# Side-chain replacements in a minibinder against an Sce7726 family protein

The starting design is a helical minibinder of 79 residues, set against an Sce7726 family protein from a Clostridiales bacterium.

Target sequence: MLENDWKLRRDGPLLRDALCEFFECRYGKIRFLEEKNIGKVRADMLAVLPDGLLGIEIKSHSDGYERLKKQTQGYDTFCNLNFLCVGSIHIRAAEHVPSHWGILSMTVREGVRFEVLREPVENPNCKLMRQTELLWRGELAAILKSQNLPRYEGKSKKFICTKLCEKLPPDILRPLICDRLFERDYTRYRDSDPM

Starting design: MSERERLVIEMKTKVAEKKKTYKAAGGKLSPEEEEDVKKIIKLHLDVIADPSTDIETAKIYAAALRNFLEELVEEARSN

Co-folded model of the target and the binder:
Amino acid sequence: MLENDWKLRRDGPLLRDALCEFFECRYGKIRFLEEKNIGKVRADMLAVLPDGLLGIEIKSHSDGYERLKKQTQGYDTFCNLNFLCVGSIHIRAAEHVPSHWGILSMTVREGVRFEVLREPVENPNCKLMRQTELLWRGELAAILKSQNLPRYEGKSKKFICTKLCEKLPPDILRPLICDRLFERDYTRYRDSDPM
Amino acid sequence: MSERERLVIEMKTKVAEKKKTYKAAGGKLSPEEEEDVKKIIKLHLDVIADPSTDIETAKIYAAALRNFLEELVEEARSN
């Protein structure tokens, strides 16, 4: 019935900046990736934490619940923790995400304010292999070297990601992935080198 | 009295108090904004009071409503 957030549309760019500030206050030094393709969906925002990825889906007035379902499945494949960000008029969307998702309420009047209505719980559907695939070949090569693993020269990226997931426990590999994503130079393109 | 019934009473009381505070602070809404505020409040209260709503969901709606009301009053005081 009340499908529109009558003020959310006009504050779109302001919303993004406010979210960045909010999560920096909560988690300290983090790095945001905006509009990042993760499999078949595009994440509104991803936050790179020291030992995991935090997904942030922003429910707009124009989005249907069918789209939200597809987005949820995509986020759950890649992210250790996920938040749904909703305005007051769209709070019903909270009923359409899994119980392990956090709920972040926003109010848009003369700025954007946030309140955590539900803390996220560790996502049981997260796939380490999918997280590993976010890295560039050069970044994968650096991890192989640091862990005294073979270079796997001439092998595909997928082969290397598979070997990393096979050879390293998640509590070792995931922080290494996050370090690389955090340190990545997004202003400079670099070709992956053969390892 | 059930936990839901207590929550409904609490939230209706908060709405009344915040409306009073909003007016006392000199709050001004256009007719369209006033109608939107009424719809938002009604949406939240209806869900909280609905017996089919589980209590955890009712609490989420109550917290969202409280946050909305506090923002409304704060904006009035800032003007």

The binder's helix 3 supplies most of the interface, lying across the target's helical residues I91 and E95 and strand residues T107, E115 and L117. Binder helix 2 meets target W6, S88, I89 and I91.

Nothing here is measured in a lab: every structure is predicted, and every effect is judged from the computed interface. Each variant makes one replacement in the parent sequence, the best design so far.

## D36I

Binder D36, in helix 2, rests against target W6. With isoleucine there, the design ranks lower. It can no longer be placed confidently on the target, so there are no contacts to explain the loss. The site may prefer a polar side chain.

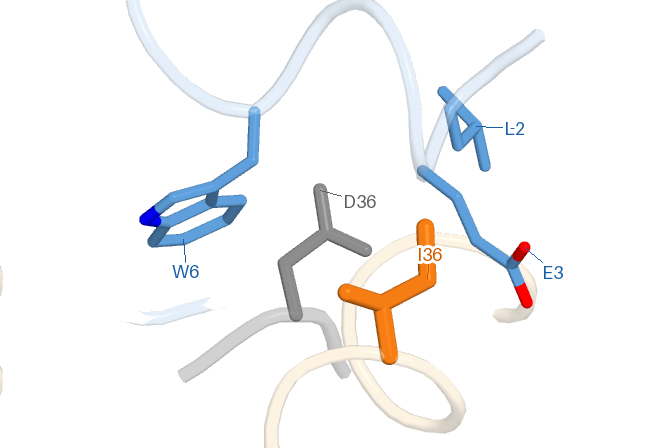
D36I near target L2, E3 and W6, with the old side chain gray, the new one orange and target residues blue. The close-ups each come from a single predicted structure, whose polar contacts are dashed; a bond that most other predictions lack is treated as absent in the text.

## A63N

In helix 3, binder A63 lies against target L117. Asparagine is predicted to be harmful, and the variant finds no reliable binding position. A larger, polar amide probably fits poorly beside a leucine.

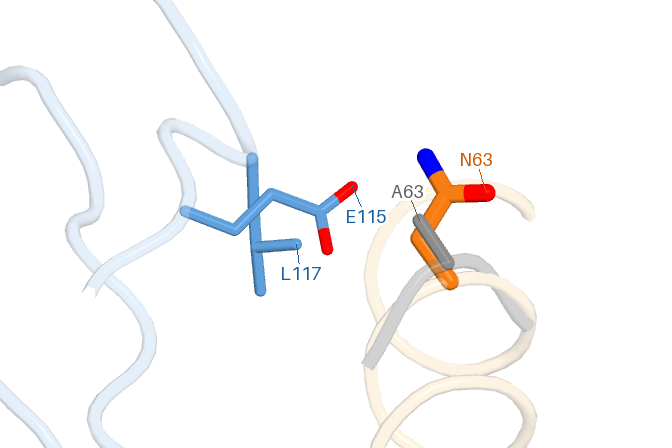
A63N with target E115 and L117.

## T57M

Binder T57, early in helix 3, touches target E95. The modelled interaction gets stronger with methionine. M57 keeps that contact and adds target A94, suggesting that a longer, flexible nonpolar side chain covers this helix better. The gain comes even though binder I60 leaves target I91 and binder R66 loses its salt bridge to target E115. T57M is carried forward.

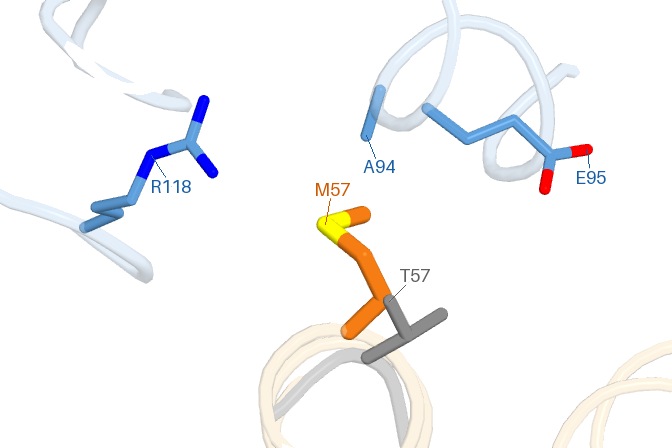
T57M with target A94, E95 and R118.

## E75L

Binder E75, late in helix 3, only grazes target R109. Leucine here is computed to be favorable, although L75 makes no lasting target contact. The binder shifts, bringing its I60, Y61 and A63 against target I91, E95 and L117, respectively, and moving its E32 and D36 away from the similarly charged target E3. The benefit therefore seems indirect. E75L joins the parent sequence.

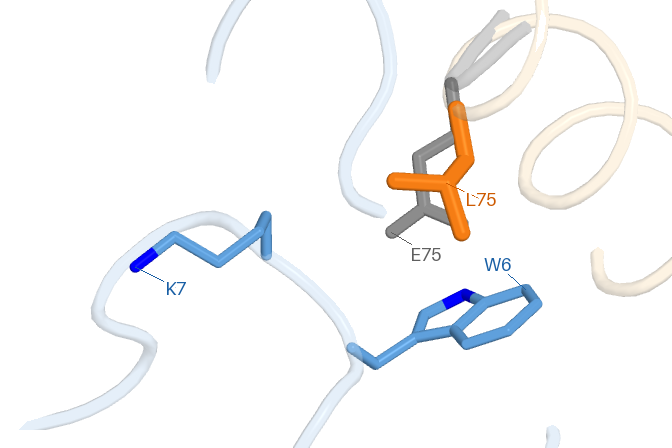
E75L with target W6 and K7, the old binder overlaid on the new pose.

## R66Q

In the current parent sequence, binder R66 in helix 3 again forms a salt bridge with target E115. The glutamine variant ranks lower. Q66 has no stable partner, and the binder shifts, gaining helix 2 contacts but losing those just acquired by its I60, Y61 and A63. The charge pair likely helps hold helix 3 in place.

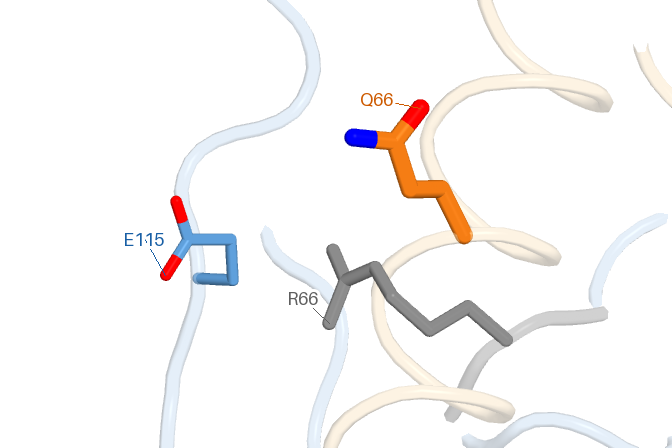
R66Q with target E115.

## I60L

Binder I60, in helix 3, sits among target I91, L117 and R118. Its isomer leucine makes the modelled interaction stronger. L60 retains I91 and L117 but gives up R118, so added contacts do not explain the gain. Leucine branches farther from the backbone, which may suit both the helix and this hydrophobic patch. I60L is kept.

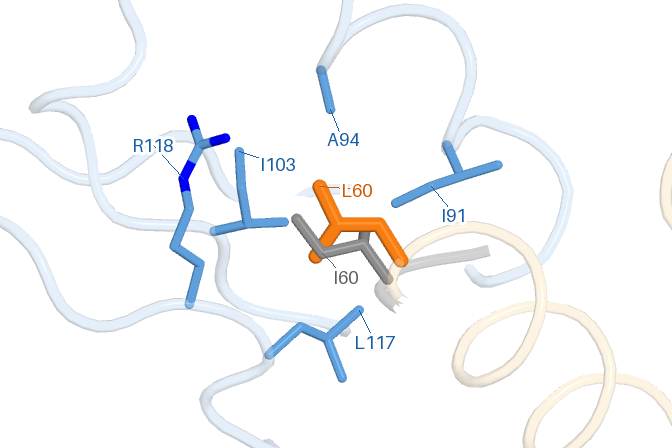
I60L with target I91, A94, I103, L117 and R118.

## E71T

From helix 3, binder E71 hydrogen-bonds to target S88 and the backbone of V108, and leans on T107. Threonine is predicted to be very harmful. T71 retains only T107, the binder moves, and its R66 separates from target E115. Threonine is presumably too short to make glutamate's anchoring hydrogen bonds.

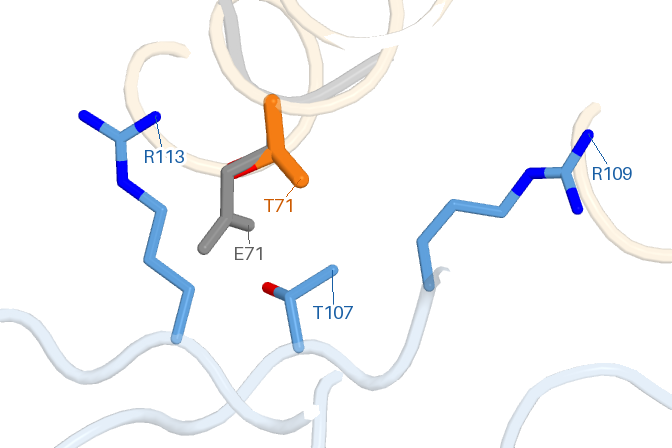
E71T with target T107, R109 and R113, the old binder overlaid on the new pose.

## L60F

Binder L60 contacts target I91 and L117. With phenylalanine in its place, the design ranks far lower. No dependable bound arrangement emerges, perhaps because the rigid ring is too bulky for the space.

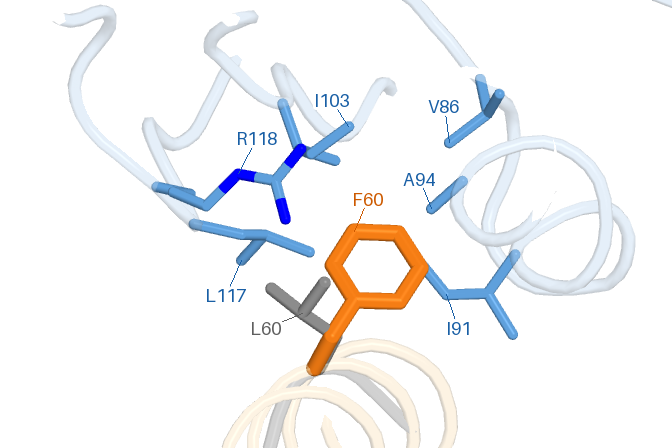
L60F with target V86, I91, A94, I103, L117 and R118, the variant overlaid on the earlier design's pose.

## D54T

Binder D54 lies in the loop before helix 3, without a steady partner on the target. Threonine is predicted to be harmless but no real help. T54 also stays clear of the target, which likely explains the indifference. The parent sequence keeps aspartate.

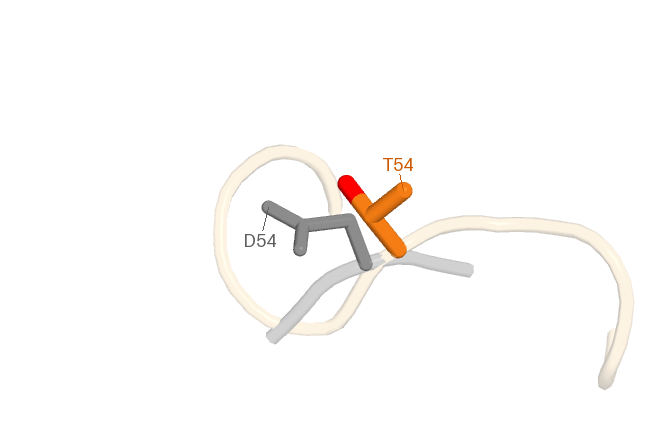
D54T, with no target residue close enough to draw.

## F68W

Binder F68, in helix 3, presses against target I89. Tryptophan is computed to be unfavorable. W68 touches target S88 as well as I89, but binder E70 loses its salt bridge to target R109. The larger ring may disturb the neighboring fit enough to outweigh its extra contact.

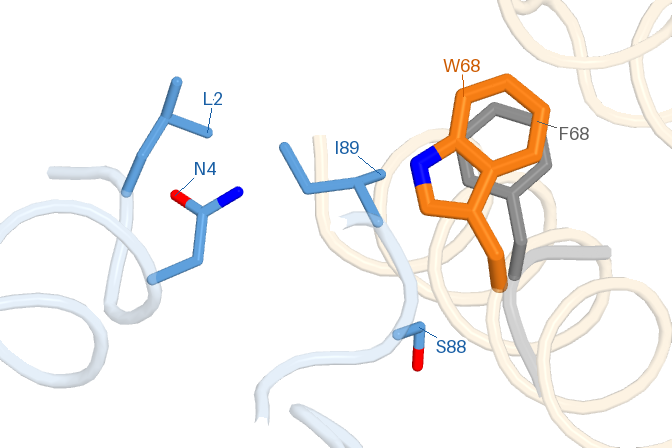
F68W with target L2, N4, S88 and I89.

## Y61D

Binder Y61, in helix 3, spreads over target I91, R92 and E95 and hydrogen-bonds to E95. Aspartate makes the modelled interaction much weaker, leaving the binder's placement uncertain. The replacement removes a broad aromatic surface and would put a negative charge near E95, and either could be responsible.

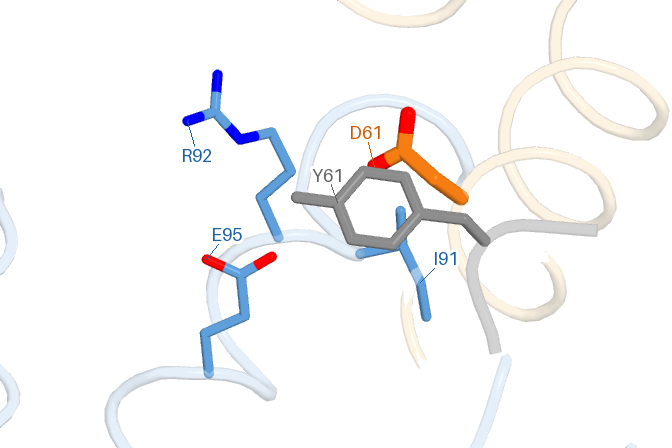
Y61D with target I91, R92 and E95.

## D36N

Binder D36 now only brushes target M1 and L2. Asparagine leaves the ranking about the same and is not adopted. N36 holds no persistent contact, so the charge appears dispensable. Polarity may still matter, given the isoleucine result, although that variant had a different parent sequence.

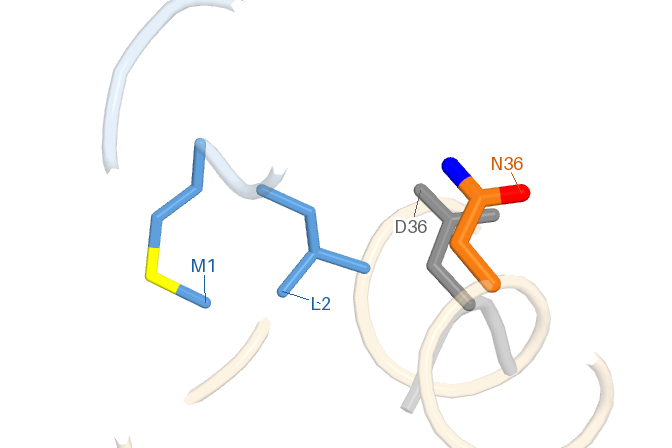
D36N with target M1 and L2.

## E74N

Late in helix 3, binder E74 lies along target R109, close to the negative charge of target E110. Asparagine is computed to be strongly unfavorable. N74 still touches R109, but binder E70 loses its contact and salt bridge with that arginine. The two glutamates may hold R109 together, which would matter more than any repulsion from E110.

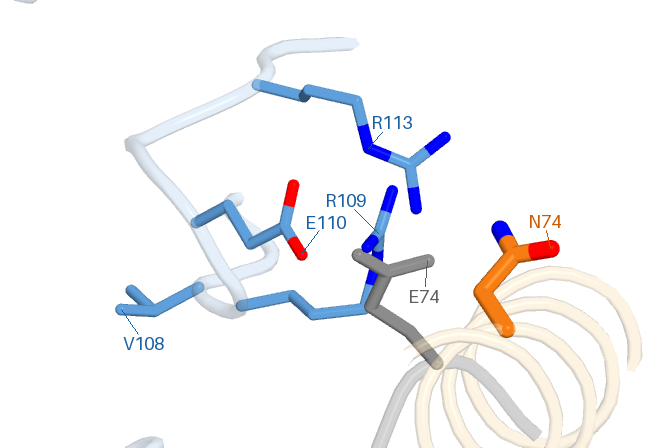
E74N with target V108, R109, E110 and R113.

## L60V

Here valine replaces binder L60, which spans target I91 and L117. The modelled interaction gets much weaker. V60 reaches I91 but not L117. Taken together, the variants at this position suggest a close fit: valine is too short, phenylalanine too large, and leucine better shaped than isoleucine.

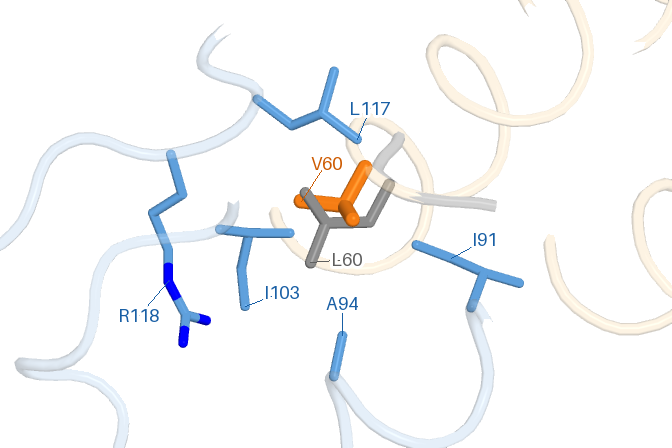
L60V with target I91, A94, I103, L117 and R118.

## A25L

Binder A25, in helix 1, has no regular contact with the target. The leucine variant ranks about level with the parent sequence and is not kept. L25 is likewise outside the interface, so its added bulk probably has nothing to act on.

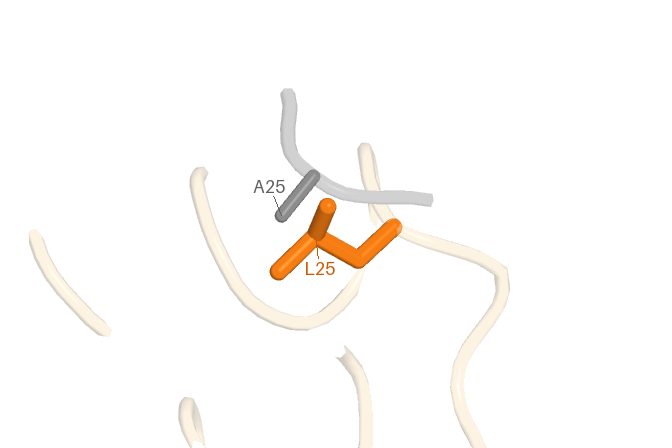
A25L, with no target residue near enough to show.

## The final design

The best design carries T57M, E75L and I60L. It ranks far higher than the start, and its interface is predicted with confidence.

Final sequence: MSERERLVIEMKTKVAEKKKTYKAAGGKLSPEEEEDVKKIIKLHLDVIADPSTDIEMAKLYAAALRNFLEELVELARSN

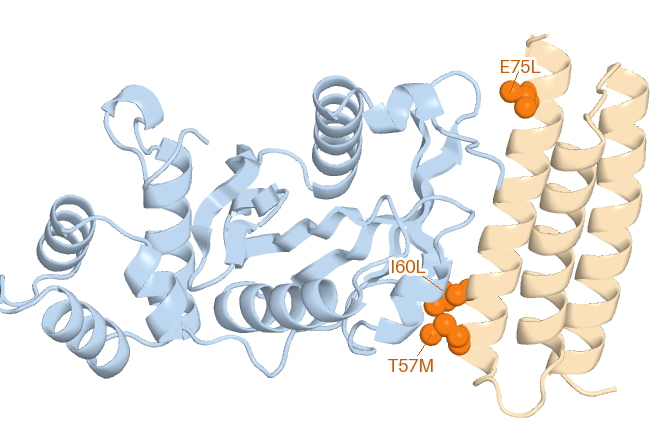
The final complex, with the target pale blue, the binder pale orange and side chains that differ from the start as orange spheres.

## What this target wants from a binder

The predictions favor a helix that covers a largely hydrophobic patch with one end and makes polar contacts with the other. Around target I91, A94, E95 and L117, they favor binder methionine at 57, leucine at 60, tyrosine at 61 and a small alanine at 63. Beside target I89, phenylalanine at binder 68 is preferred to tryptophan.

The polar contacts appear to need long side chains with suitable charges: binder R66 for target E115, binder E71 for target S88 and the V108 backbone, and binder E70 and E74 for target R109. Binder N67 also hydrogen-bonds to target S105 and E115, though neither it nor E70 is tested by replacement. Leucine at binder 75 seems to help indirectly, while positions 25 and 54 tolerate the replacements tried.

The predictions argue against shortening or neutralizing the binder's charged side chains at 66, 71 and 74, changing the size of residue 60, putting aspartate at 61 or asparagine at 63 and, at least in the starting design, placing isoleucine at 36.